Mutating an antibody Fv against a DUF4258 domain-containing protein

The target was a DUF4258 domain-containing protein from Actinomycetota: MSDTMVGVRVRFTRPARRHRIGKAHAMYVIETVDPVAVSATETADARLVWIGPDDRGIELEVVALDLPDEWLVIHVLPTALRRKR

The starting Fv, numbered sequentially along each chain: VH: EVQLVQSGAEVKKPGASVKVSCKASGYTFTDYRIHWVRQAPGQGLEWIGGIHIVYGAPKYRQKFQGRVTMTADTSTSTVYMELSSLRSEDTAVYYCARSASVRGFIKISIVFDVWGQGTLVTVSS VL: DVQVTQSPSSLSASVGDRVTITCRSSQSLRRAKGRNYLSWYLHKPGKAPQLLIYEASNRAWGVPDRFSGSGSGTDFTLTISSLQPEDFATYYCMQSLHSPYTFGQGTKVEIK

Co-folded model of the target and the binder:
């Protein structure tokens, strides 16, 4: 038995899937792309942001809250659909 | 018994390519990633890159981008690393190492729990 | 890129001594759940590296109790509570928060 199997649960909110991107596609990005960490603010939890291709070659943006017990994905969006601001 | 067994030592001239194999046994090959780490004479350990066995999707240290290719053959449980345009500073012992990954919705930290025995690659004119 | 720096680069110690090696990261390696993305390896000439400690403080399977890891964020320590003759080796810390994954420069521990 190996103690090196320590991991972080990844969970998806209902709004995270509003663009009908399957969890497996987002998980591919999480497994293959390094995230950028975004520090907590007075009004927002710390986050992780992945931007990169999924298993089909479609570039996704995946955003998760970096919570004490899990990563909670709140946003999965093809980057082609992002609004510029 | 979990093992990573690498191909034998190589002697190459500058400008050539080398392909090192890493054959896995004793565990479920598709539950892991394979990474490559080298040590040049008198130097420390240097990460080269790695490959997710199921997804492919190799990731390389920038200094090797364009010169290194990592591939996996699940039918033989073997990973290959090919390094091209060899220079004398590429003389090193090259190690493969595994890091756990699991399918599903768990992200596992990169930790190298089993290593191959190493392959000496010597580049000289 | 995240850099990790070990101290000292080398040391000499007698059998039975307590040995402490430090690793300092250029960025915090601590994430959610208090997890730290730092591991320690032992490397003897002619042998493959061996995992000692993962996630800063967890001993890998089969690693003797005299090895312990501590620290969080940017400062980490490997301690050998009573040095044995077989502990002559070079020790490396590695950060795995972001690629490129980077090792410290190594600490050579010599028995004497």
């Amino acid at each position: 038995m190996s103690d090196t199997m320590v991991g972080v649960r990844v969970r998806f909110t209902r709004p995270a899937r509003r663009h009908r991107i399957g969890k497996a596609h987002a998980m591919y990005v999480i497994e293959t792309v390094d995230p950028v960490a975004v520090s907590a603010t007075e009004t927002a939890d710390a986050r992780l942001v992945w931007i990169g291709p999924d298993d089909r070659g479609i570039e996704l943006e995946v955003v998760a809250l970096d919570l004490p017990d899990e990563w909670l994905v709140i946003h999965v969006l093809p980057t082609a659909l992002r609004r510029k601001r | 018994e979990v093992q990573l067994v690498q191909s034998g030592a190589e002697v190459k001239k500058p400008g050539a390519s080398v392909k090192v194999s890493c054959k896995a046994s004793g565990y479920t090959f598709t539950d892991y990633r394979i990474h490559w780490v080298r040590q040049a004479p008198g130097q420390g350990l240097e990460w080269i890159g790695g490959i997710h066995i199921v997804y492919g999707a190799p990731k390389y240290r920038q200094k090797f981008q364009g010169r290194v290719t990592m591939t996996a053959d699940t039918s033989t449980s073997t990973v290959y690393m090919e390094l091209s345009s060899l220079r004398s500073e590429d003389t090193a012992v090259y190690y493969c190492a595994r890091s756990a990954s699991v399918r599903g919705f768990i992200k596992i930290s990169i930790v190298f729990d089993v290593w191959g025995q190493g392959t000496l690659v010597t580049v000289s004119s | 890129d995240v850099q990790v720096t070990q101290s000292p680069s080398s040391l000499s110690a007698s059998v039975g001594d307590r040995v402490t090696i430090t690793c300092r990261s250029s960025q915090s390696l601590r994430r959610a759940k208090g997890r730290n993305y730092l591991s320690w390896y032992l490397h003897k000439p002619g042998k493959a590296p061996q995992l000692l400690i993962y996630e800063a403080s967890n001993r890998a399977w089969g690693v003797p109790d005299r090895f312990s890891g501590s620290g969080s964020g940017t400062d980490f320590t490997l301690t050998i509570s009573s040095l044995q003759p077989e502990d002559f080796a070079t020790y490396y810390c590695m950060q795995s928060l972001h690629s490129p994954y980077t090792f410290g420069q190594g600490t050579k521990v010599e028995i004497k």

All structures and binding outcomes described here were predicted by computation, not measured.

1. The first round made the light-chain mutation H98Q in CDR-L3, where His98 had rested against target Pro35 and hydrogen-bonded to its backbone. The predicted affinity exceeded that of the starting design, and the variant became the parent. Gln98 lay against target Asp34 instead. Light-chain Arg31 reached target Leu48 and light-chain Ala32 gained a backbone hydrogen bond to target Asp66, while contacts near the target's N-terminus were reshuffled. Replacing the rigid ring may have let the light chain settle more favorably.

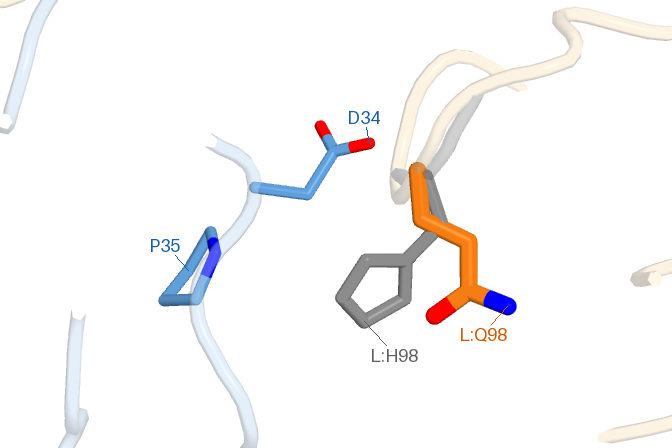
Light-chain H98Q beside target Asp34 and Pro35, with the old side chain gray, the new one orange and target residues blue. These views use one predicted model apiece and draw its polar contacts as dashes; the text follows the consensus of the predictions, so the two can differ.

2. Light-chain R31H changed the CDR-L1 arginine that lay against target Leu48. For this variant, predicted binding deteriorated sharply, and the parent was kept. No reliable pose emerged, so new contacts could not be read. Histidine is shorter and usually neutral, which suggested that arginine's reach or charge mattered.

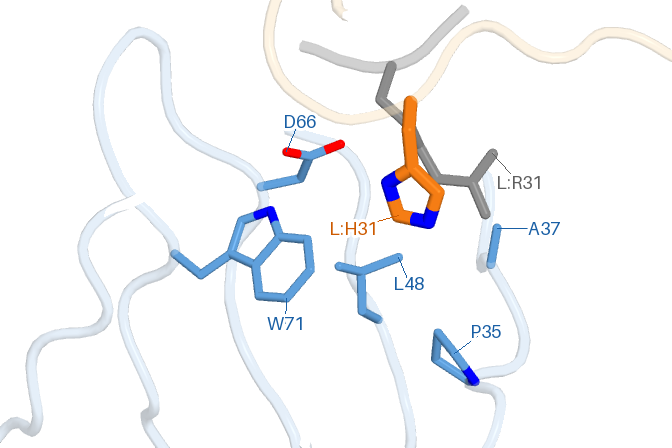
Light-chain R31H with target Pro35, Ala37, Leu48, Asp66 and Trp71.

3. Light-chain Q98L replaced the glutamine resting on target Asp34. In the model, it left the binder no better or worse at binding, and Gln98 stayed. Leucine touched the same aspartate, and heavy-chain Ser109 gained a backbone hydrogen bond with target Val6. The amide therefore seemed dispensable, with a nonpolar side chain of similar size serving equally well.

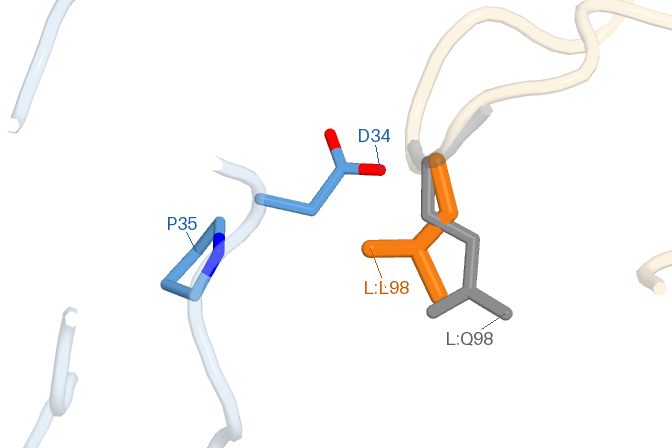
Light-chain Q98L beside target Asp34 and Pro35.

4. This round combined heavy-chain Y32G and Y55H. Tyr32, in CDR-H1, had no consistent target contact, whereas Tyr55, in CDR-H2, lay across Tyr28, Glu31 and Thr32 of the target helix. With both mutations, the binder was predicted to bind far less tightly, and neither was kept. The complex could not be modelled with confidence. Glycine may have loosened its loop, or histidine may have covered the helix poorly, but the effects could not be separated.

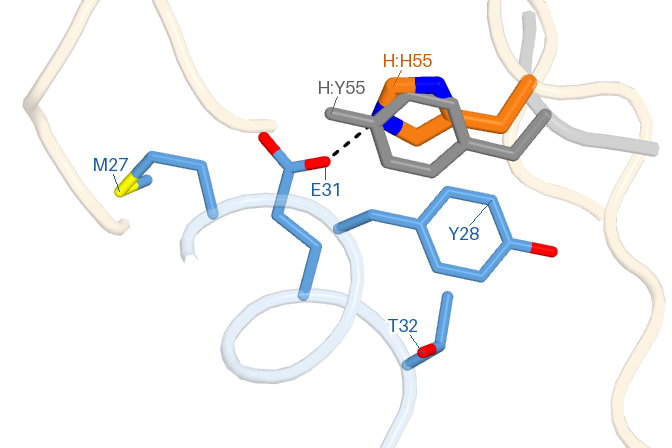
Heavy-chain Y55H with target Met27, Tyr28, Glu31 and Thr32.

5. Heavy-chain H52R was paired with light-chain W61Y. The CDR-H2 histidine had grazed target Glu31, and the CDR-L2 tryptophan had leaned on target Met1. In the prediction, the variant seemed to bind much less strongly than the parent, and it was dropped. It had no dependable placement on the target. Arginine might have crowded heavy-chain Arg33, already paired with target Glu31, although losing the larger light-chain ring could also have been responsible.

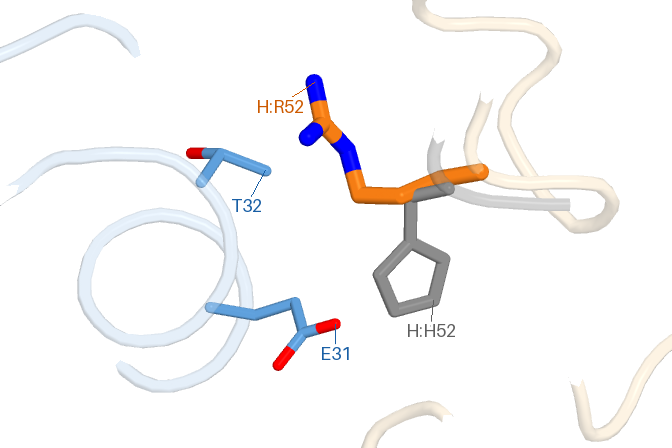
Heavy-chain H52R beside target Glu31 and Thr32.

6. Heavy-chain Y32R changed only the CDR-H1 tyrosine, which had made no lasting contact with the target. The computed affinity trailed far behind that of the parent, which was retained. No trustworthy pose was found, and the parent's contacts did not explain the loss. Perhaps the aromatic ring supported the neighboring loops in a way that a flexible, charged side chain could not.

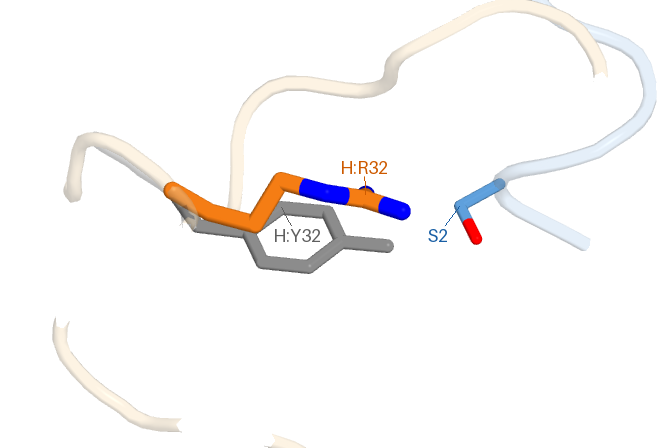
Heavy-chain Y32R, laid onto the parent's pose, near target Ser2.

7. Heavy-chain Y32F and I106N came together, removing the hydroxyl from that same tyrosine and replacing a CDR-H3 isoleucine that covered target Gly7. Modelled binding deteriorated greatly, and the pair was discarded. The binding geometry was left uncertain. Since phenylalanine preserved the ring, a polar asparagine against the target's glycine was the more plausible cause, but neither mutation was tested alone.

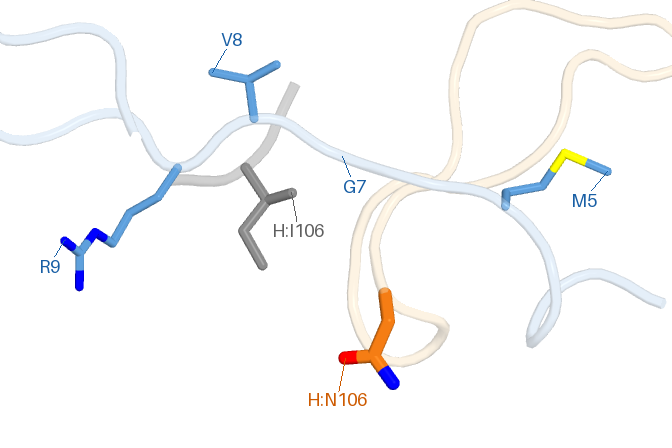
Heavy-chain I106N, laid onto the parent's pose, with target Met5, Gly7, Val8 and Arg9.

8. Heavy-chain K59L accompanied light-chain R35V. The CDR-H2 lysine had formed a salt bridge with target Asp34, and the CDR-L1 arginine had lain against target Val8. In the model, these mutations left the binder much worse at binding, so the parent stood. No convincing complex was obtained. Leucine could not supply the salt bridge and valine lacked arginine's reach, so either loss might have accounted for the result.

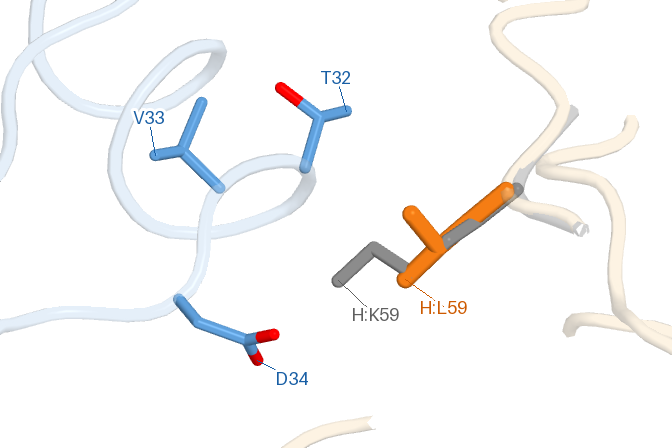
Heavy-chain K59L, laid onto the parent's pose, with target Thr32, Val33 and Asp34.

9. Heavy-chain H52V replaced the histidine that only brushed target Glu31. With H52V, the binder was predicted to bind more tightly, and this variant became the parent. Val52 sat properly against that glutamate, and heavy-chain Ile108 regained a contact with target Met5 that had disappeared in round 1. A compact, branched side chain probably fitted beside the helix more easily than the ring had.

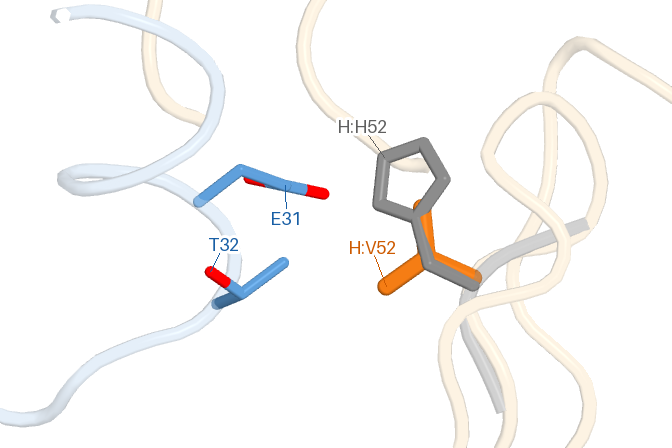
Heavy-chain H52V beside target Glu31 and Thr32.

10. This round joined heavy-chain K107Y to light-chain K33S. The CDR-H3 lysine had paired its backbone with target Val8, touched target Ile30 and Trp71, and formed a salt bridge with target Glu31. The CDR-L1 lysine had touched target Pro68 and bridged to target Asp69. The modelled variant seemed to bind more strongly than the parent, and both mutations were carried forward. Heavy-chain Tyr107 kept the backbone bond and the contact with target Trp71, while light-chain Ser33 stayed against target Pro68. Both salt bridges were gone, so they may scarcely have repaid the cost of taking the charges out of water. Aromatic packing may also have helped, but neither mutation could be credited alone.

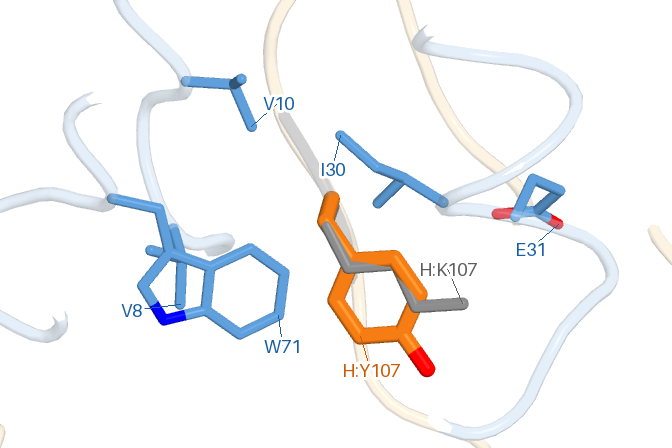
Heavy-chain K107Y with target Val8, Val10, Ile30, Glu31 and Trp71.

11. Light-chain Y54I altered a framework tyrosine that touched target Thr4 and Met5 and hydrogen-bonded to the threonine's backbone. The expected affinity roughly equalled that of the parent, so tyrosine remained. Ile54 lay against target Thr4 and Val6 without that bond, while heavy-chain Tyr32 and Ser101 gained hydrogen bonds to target Asp3 and Glu31, respectively. Gains and losses presumably balanced.

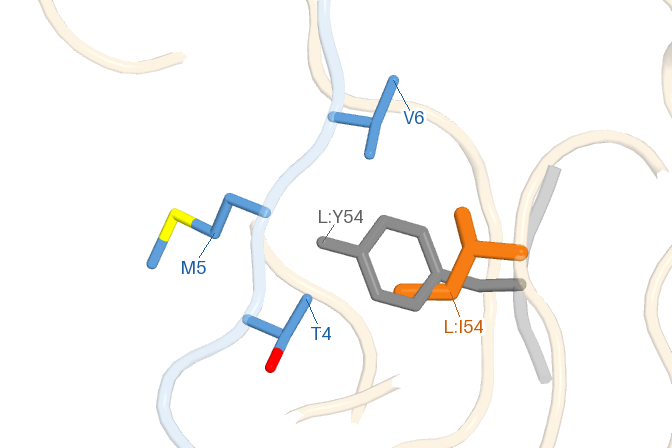
Light-chain Y54I with target Thr4, Met5 and Val6.

12. Heavy-chain F105N was combined with light-chain Y54N. The CDR-H3 phenylalanine had nestled among target Phe12, Lys23 and Met27 and paired its backbone with target Val10, while the tyrosine had held target Thr4 and Met5. For this variant, computed binding deteriorated, and the parent was kept. Heavy-chain Asn105 retained only the backbone bond, and light-chain Asn54 merely skimmed target Thr4 and Val6. Small polar side chains apparently could not replace the rings' packing, though each mutation's share was unknown.

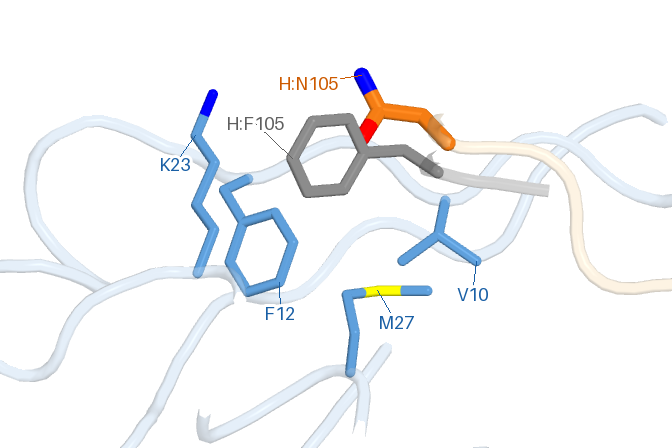
Heavy-chain F105N with target Val10, Phe12, Lys23 and Met27.

13. Heavy-chain I106V shortened the isoleucine over target Gly7 by one carbon. In the model, the binder appeared neither better nor worse at binding, and the mutation was not adopted. Val106 still covered the glycine. Heavy-chain Ser101 gained a hydrogen bond to target Glu31, while light-chain Tyr54 lost its bond to target Thr4. A smaller branched hydrophobic residue seemed sufficient here.

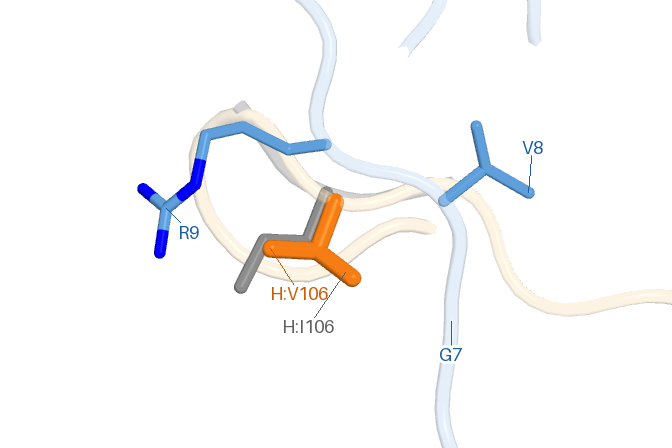
Heavy-chain I106V with target Gly7, Val8 and Arg9.

14. Heavy-chain Y32W enlarged a ring that, in this parent, lightly touched target Met1 and Ser2. With Y32W, the binder was expected to bind about as tightly, and the parent was unchanged. Trp32 made no persistent target contact. Set beside round 6, this suggested that an aromatic residue here served the antibody's own structure more than the interface.

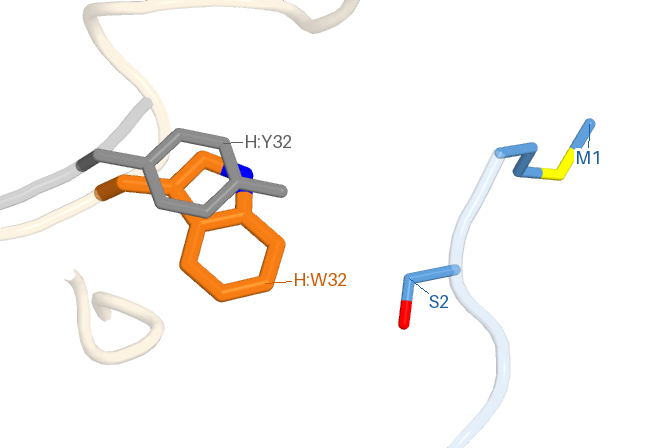
Heavy-chain Y32W near target Met1 and Ser2.

15. Heavy-chain D113H replaced an aspartate at the base of CDR-H3 that had only glancing contact with target Ser2 and Met5. The modelled variant seemed to bind far less strongly than the parent and was set aside. His113 just grazed target Asp3, and the small shifts elsewhere did not explain so large a loss. In many antibodies this aspartate braces the loop by pairing with an arginine, here heavy-chain Arg98, so histidine may have removed an internal support.

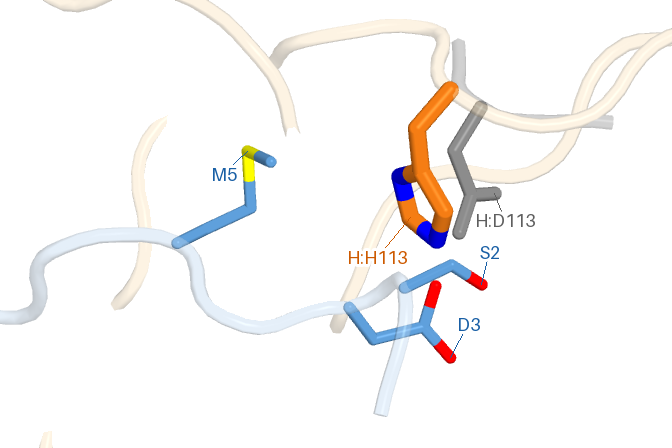
Heavy-chain D113H with target Ser2, Asp3 and Met5.

16. Heavy-chain R98L and D113L replaced both of those CDR-H3 residues. The arginine had brushed target Met1 and Ser2, and the aspartate target Ser2 and Met5. The predicted affinity trailed that of the parent, and neither mutation was kept. Leu98 had no stable target contact, while Leu113 settled against target Met5. That packing, or the absence of an unpaired arginine, might have made the loss milder than in round 15, but the loop still seemed to prefer its charged pair.

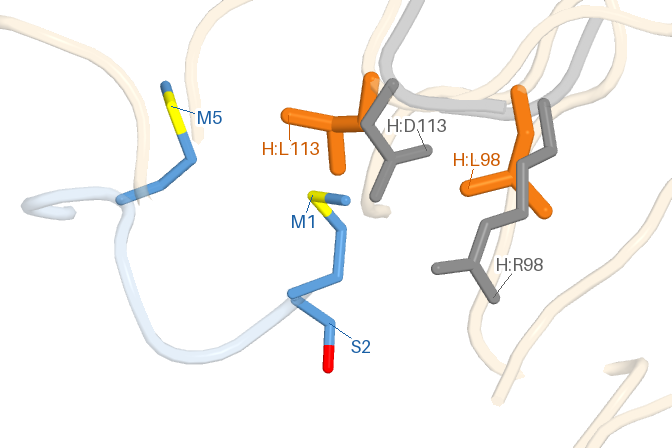
Heavy-chain D113L and R98L with target Met1, Ser2 and Met5.

The best design overall came from round 10 and carried light-chain H98Q and K33S with heavy-chain H52V and K107Y. It was predicted to bind far better than the starting design, and its interface was modelled with moderate confidence.

Its sequence was: VH: EVQLVQSGAEVKKPGASVKVSCKASGYTFTDYRIHWVRQAPGQGLEWIGGIVIVYGAPKYRQKFQGRVTMTADTSTSTVYMELSSLRSEDTAVYYCARSASVRGFIYISIVFDVWGQGTLVTVSS VL: DVQVTQSPSSLSASVGDRVTITCRSSQSLRRASGRNYLSWYLHKPGKAPQLLIYEASNRAWGVPDRFSGSGSGTDFTLTISSLQPEDFATYYCMQSLQSPYTFGQGTKVEIK

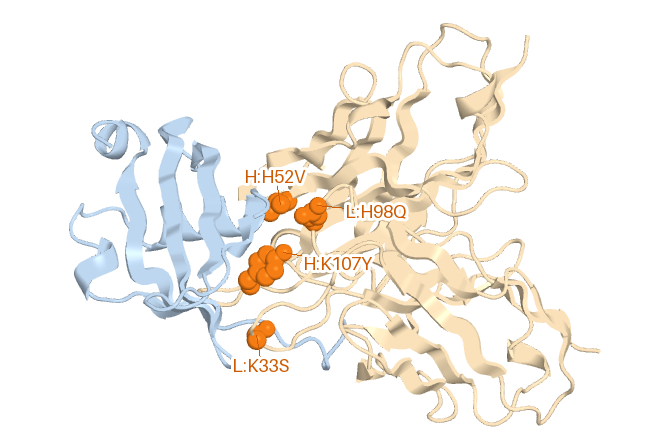
The final complex, with the target pale blue, the binder pale orange and side chains that differ from the start as orange spheres.

Against this target, the predictions favored a CDR-H3 whose backbone paired with target Val8 and Val10. Its preferred side chains were an aromatic at heavy-chain 105 against target Phe12, Lys23 and Met27, isoleucine or valine at heavy-chain 106 over target Gly7, and tyrosine at heavy-chain 107 against target Trp71, the last tested only alongside light-chain Ser33. At the target helix they favored compact heavy-chain Val52, with heavy-chain Tyr55 retained and heavy-chain Arg33 and Lys59 forming salt bridges to target Glu31 and Asp34. They also favored the long light-chain Arg31 against target Leu48, glutamine or leucine at light-chain 98 beside target Asp34, and tyrosine or isoleucine at light-chain 54 beside target Thr4. Light-chain Arg35 was retained and bonded to the backbone of target Val6 and Gly7.

The predictions argued against histidine at light-chain 31 and, on the weaker evidence of paired mutations, against asparagine at the packing positions, arginine at heavy-chain 52, and aliphatic replacements for heavy-chain Lys59 or light-chain Arg35. They also favored keeping an aromatic at heavy-chain 32 and aspartate at heavy-chain 113, although both hardly touched the target.